The starting design is a 123-residue nanobody set against AbiEi, the antitoxin and transcriptional regulator of a bacterial type IV toxin–antitoxin system.

Target sequence: MLLEDGTLKKLSQGLYYYPKITAFGDSPPKEDQLVRSFLKDDRFLLTSPNTYNRLGIGTTQLYNKRTVYNHKRHGEFKLGTRIFDFRMKAHFPKQLTPEFLLVDLVNNLDALGEDKQLILKNVLDKAKNMNTKKLIKSISAYGSIKAKKVFEPLL

Starting nanobody: QVQLVESGGGLVQAGGSLRLSCAASGRTIDDYDMGWFRQAPGKERESVAAIWWSEGSTHYADSVKGRFTISRDNSKNTVYLQMNSLKPEDTAVYYCAALGDGYDSRGKRDDYWGQGTQVTVSS

Residues are numbered sequentially along each chain, not by an antibody scheme. All structures and outcomes here are computed predictions, and none has been measured in a laboratory.

The nanobody's framework residues F37, R45 and S47 lie along the target's H71–H74 loop and M88. In CDR2, W52 covers the target's M88–A90 and W53 meets its I145. CDR3 supplies salt bridges, pairing D101, R109 and D111 with the target's K89, D85 and R87, respectively.

The first mutant, G100F in CDR3, ranks far worse than the start. The glycine's backbone hydrogen-bonds to the target's R87, whereas the mutant cannot be placed on the target with confidence. A phenyl ring may not fit so close to the target, or the loop may need glycine's flexibility.

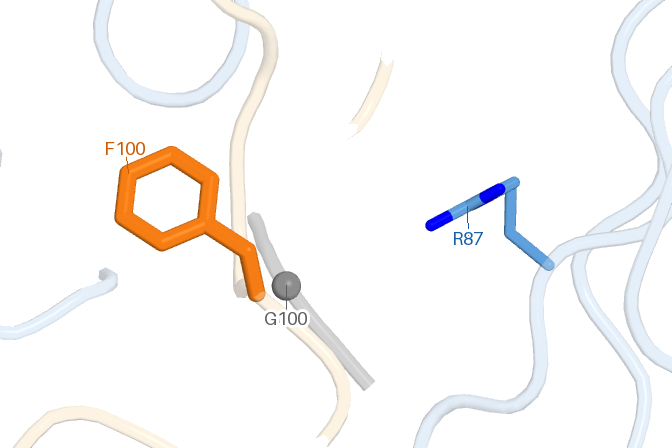
G100F beside the target's R87, with the old side chain in gray, the new one in orange and target residues in blue. Here and below, any dashes link polar atoms that lie close in one sampled model; a bond that most other predictions lack is treated as absent in the text.

A50Q, in CDR2, is predicted to be severely damaging. The alanine only grazes the target's M88, and glutamine leaves no reliable model of the complex. Even a light contact may mark a space too tight for a longer, polar side chain.

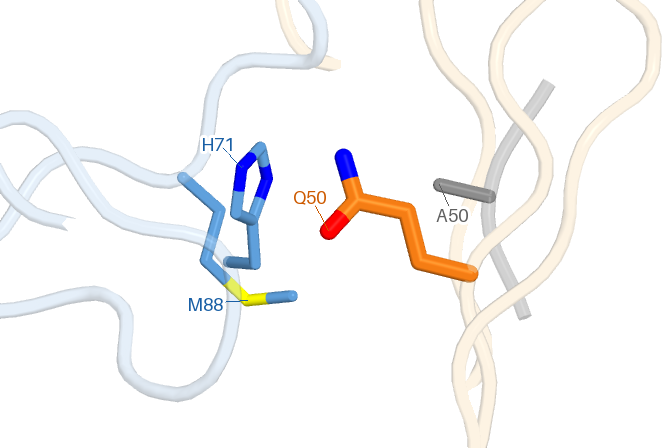
A50Q with the target's H71 and M88.

With W52Y and S54K together in CDR2, the modelled interaction gets much stronger. Tyrosine keeps tryptophan's packing on the target's K89 and A90 but gives up M88. Where serine had no steady partner, lysine hydrogen-bonds to the backbone of the target's G143. That bond may help offset its nearness to the like-charged target K148 and the loss of the binder's D101 salt bridge, although neither change can be credited alone. This mutant becomes the running best.

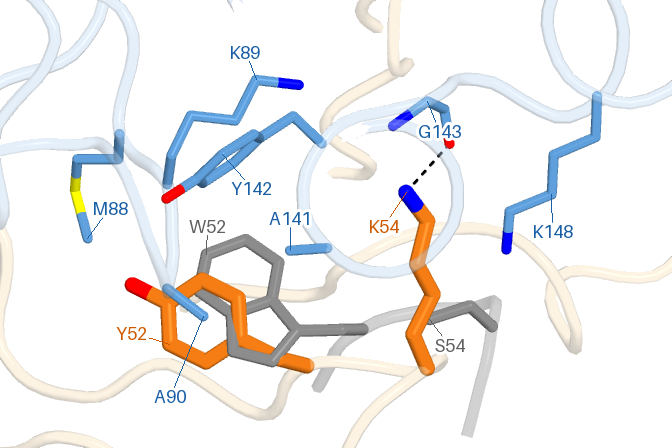
W52Y and S54K with the target's M88–A90, A141–G143 and K148.

Reverting K54S while adding D101G in CDR3 is predicted to impair binding greatly. Serine loses the bond to the target's G143, and glycine gives up aspartate's packing on the target's S144 and hydrogen bond to the I145 backbone. The pose shifts, and the binder's S47 and G100 also lose hydrogen bonds. Removing two neighboring anchors probably outweighs the new contacts made elsewhere.

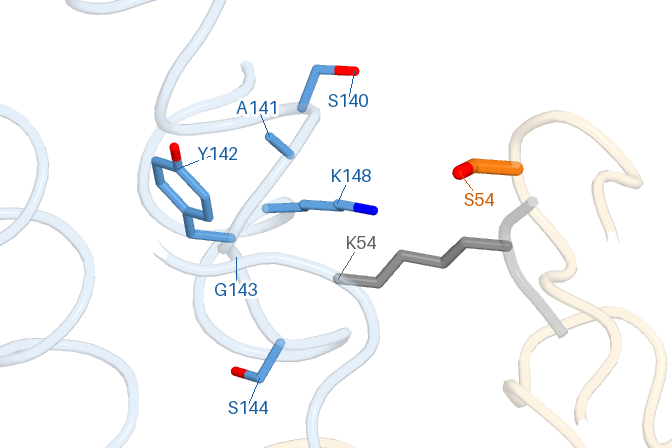
K54S with the target's S140–S144 and K148.

H59L, in CDR2, is predicted to be tolerated, ranking about level with the running best, which stands. Leucine rests on the target's H71 as histidine did, suggesting that packing is enough here. Around the target's R87, a hydrogen bond from the binder's Y103 appears while those interactions made by G100 and D111 disappear.

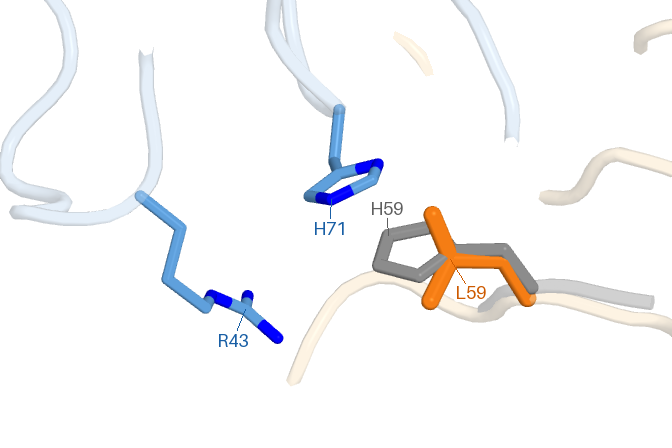
H59L with the target's R43 and H71.

The CDR3 pair L99Y and Y103F ranks better. Leucine packed only on the target's H74, whereas the larger tyrosine also reaches M88. Phenylalanine keeps the contacts with the target's N108 and A111 and adds D110, so the hydroxyl seems dispensable. The binder's D101 regains its salt bridge to the target's K89, although a few other contacts lapse. Broader packing may explain the gain, and both changes are carried forward.

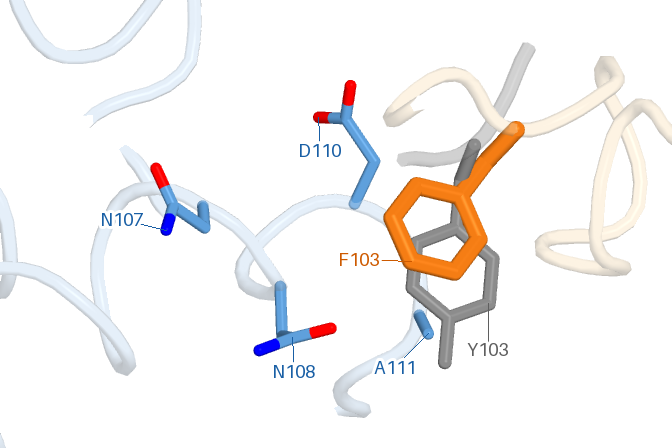
Y103F with the target's N107, N108, D110 and A111, the old binder laid onto the new pose.

D111E, in CDR3, is inferior by the score. Glutamate retains both the hydrogen bond to the target's H74 and the salt bridge to R87. However, the binder's Y99 leaves the target's M88 and G100 loses its bond to R87, suggesting that the extra methylene displaces the neighboring part of the loop.

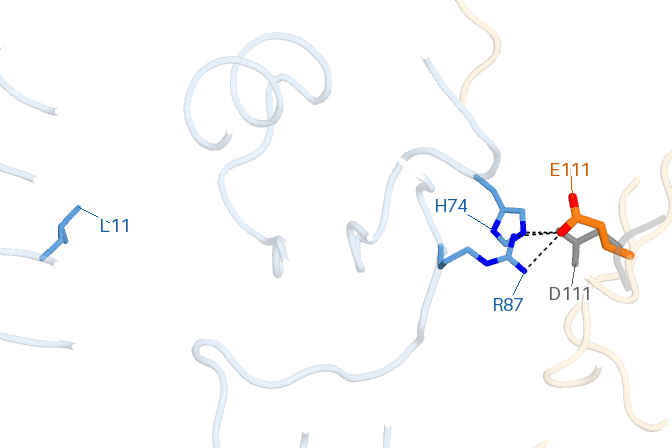
D111E with the target's L11, H74 and R87.

D111A ranks far worse than the running best. Alanine can make neither of aspartate's polar interactions with the target's H74 and R87, and no dependable pose emerges. Together with the glutamate result, this implies that both charge and length matter.

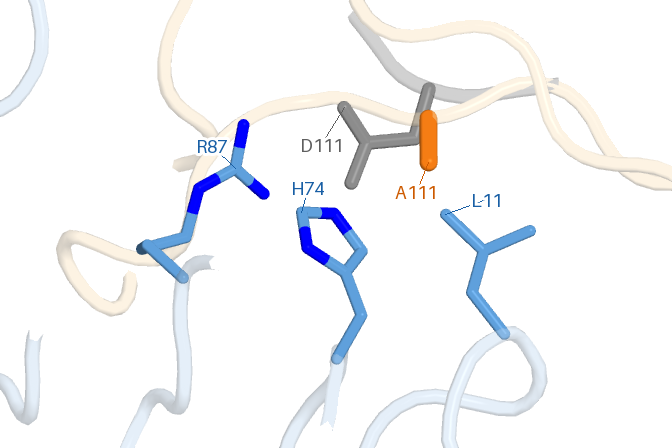
D111A laid onto the earlier design's pose, with the target's L11, H74 and R87.

Combining E55L in CDR2 with the reversion Y99L makes the modelled interaction much weaker. Glutamate packed on the target's A90 and H91, which L55 merely brushes. L99 keeps the target's H74 but loses M88, and the binder's D101 salt bridge breaks. Packing thins at both sites, so the cost cannot be assigned to either alone.

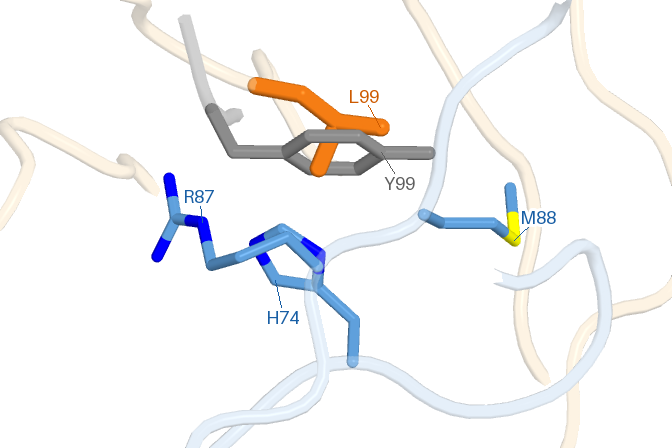
Y99L with the target's H74, R87 and M88.

Y99K with R109Y, both in CDR3, is predicted to be highly damaging. Tyrosine had spanned the target's H74 and M88, while arginine formed a salt bridge with D85, packed on R87 and hydrogen-bonded to N108. The mutant has no trustworthy pose. Placing a positive charge near the target's R87 and removing the partner of its D85 are both plausible causes.

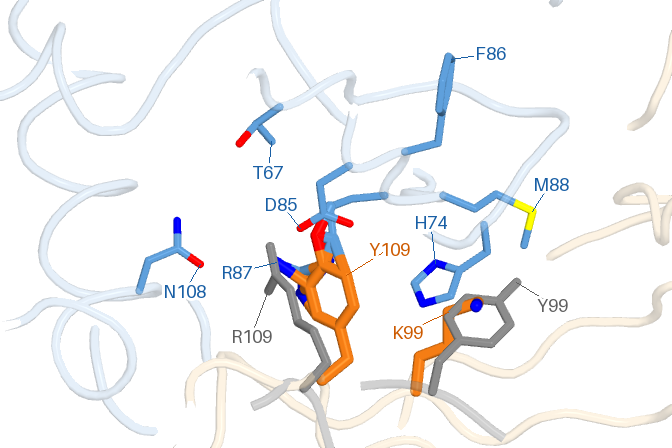
Y99K and R109Y with the target's T67, H74, D85–M88 and N108.

Y99W alone is predicted to improve binding. Tryptophan keeps tyrosine's packing on the target's H74 and M88 and adds a hydrogen bond to the M88 backbone, presumably through its indole NH. The binder's S47 also gains bonds to the backbone of the target's H71 and K72. A broad ring carrying a donor appears to suit this site, and the mutant becomes the running best.

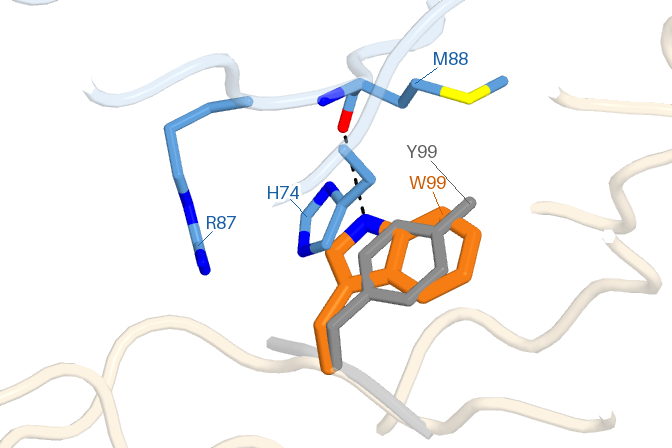
Y99W with the target's H74, R87 and M88.

The double mutant Y52F and F103W is far inferior by the score. F52 keeps tyrosine's contacts and adds the target's M88, but W103 holds only the target's A111, losing N108 and D110. The binder's S47 loses the two bonds it had gained. The indole may be too bulky here, though the missing hydroxyl at 52 could also contribute.

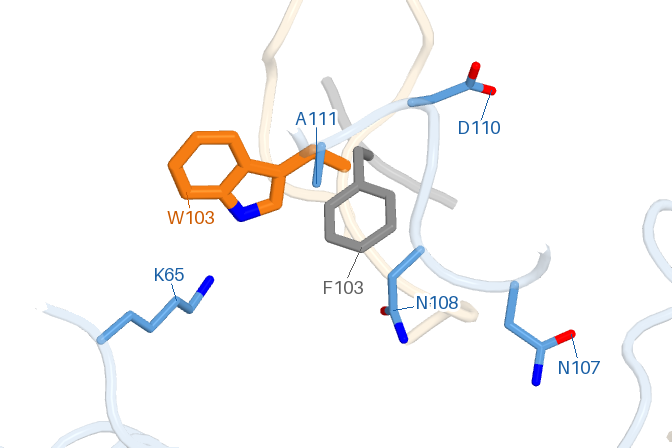
F103W with the target's K65, N107, N108, D110 and A111.

Y52I with S57T, both in CDR2, is predicted to impair binding sharply. Isoleucine keeps the target's A90 but loses K89, and threonine lacks even serine's faint contact with A90. The binder's E55 gains a hydrogen bond to the target's H91, but S47 and K54 lose bonds to the target backbone. A short, branched side chain probably covers this loop less well than a ring.

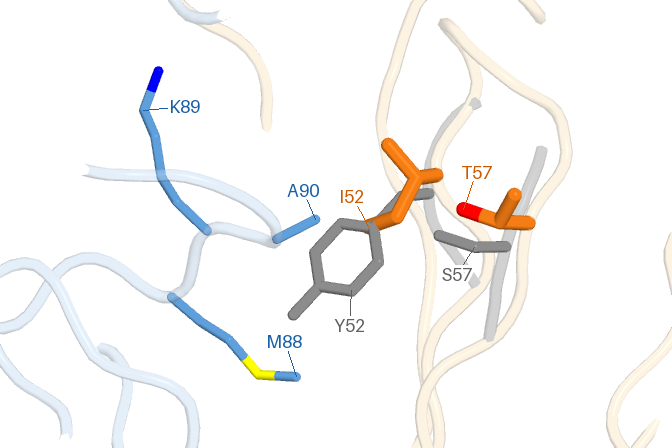
Y52I and S57T with the target's M88, K89 and A90.

S57A leaves the ranking essentially unchanged and is not kept. Serine's marginal contact with the target's A90 disappears, the binder's E55 trades packing for a hydrogen bond to the target's H91, and K54 loses its bond to the target's G143. Neither the serine hydroxyl nor that lysine bond therefore seems essential.

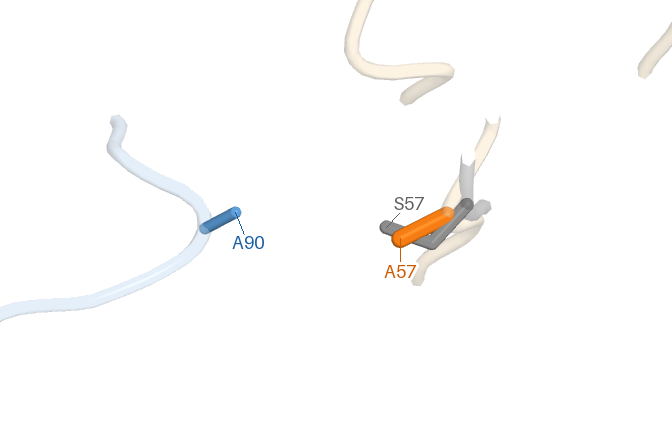
S57A with the target's A90.

For Y52L with G107P in CDR3, the ranking is far worse. Tyrosine packed on the target's K89 and A90, glycine only skimmed its D110 and A111, and the mutant has no confidently predicted placement. Losing the ring may be responsible, as may proline's constraint on the loop.

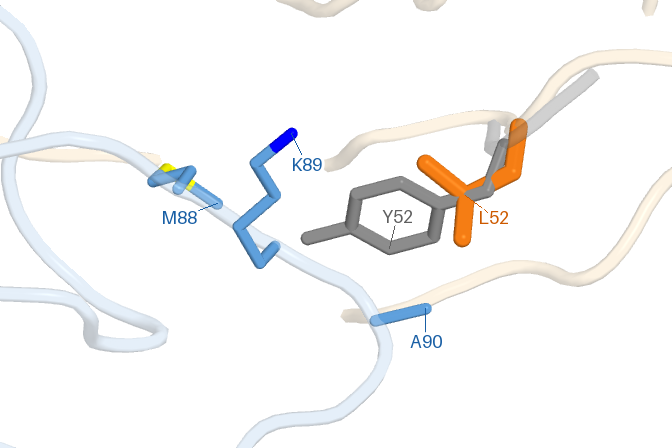
Y52L laid onto the earlier design's pose, with the target's M88, K89 and A90.

The best design overall carries W52Y, S54K, L99W and Y103F relative to the start. It ranks far better than the starting nanobody, and its interface is predicted with confidence.

Final nanobody: QVQLVESGGGLVQAGGSLRLSCAASGRTIDDYDMGWFRQAPGKERESVAAIYWKEGSTHYADSVKGRFTISRDNSKNTVYLQMNSLKPEDTAVYYCAAWGDGFDSRGKRDDYWGQGTQVTVSS

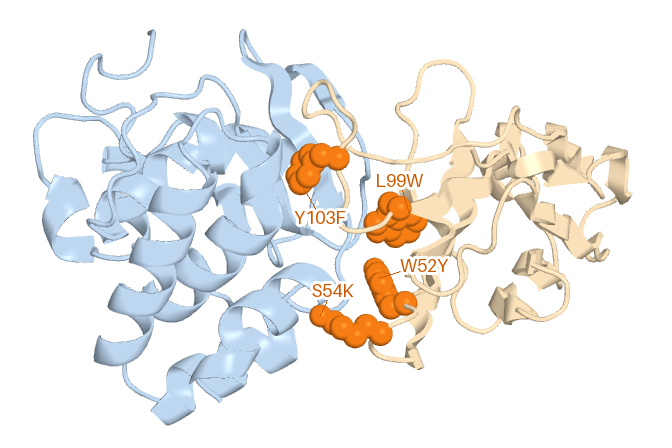
The final complex, with the target in pale blue, the binder in pale orange and the side chains that differ from the start as orange spheres.

Against this target, the predictions favor a binder that gathers around the target's H74 and R87–A90. They prefer tryptophan at binder position 99, joining F37 on the target's H74 and M88, and a short acid at 111 to bridge H74 and R87. Glycine at 100 and alanine at 50 are best left small, while the framework's R45 and S47 hold the target's H71–R73 stretch.

With less certainty, because they were changed only in pairs, the predictions favor tyrosine at 52, lysine at 54, glutamate at 55 and phenylalanine at 103, along with D101 and R109 opposite the target's K89 and D85. Binder positions 57 and 59 tolerate alanine and leucine, respectively. The predictions argue against bulk at 50 or 100 and against lengthening or removing the acid at 111. More tentatively, they disfavor aliphatic residues at 52, lysine at 99, tryptophan at 103 and proline at 107.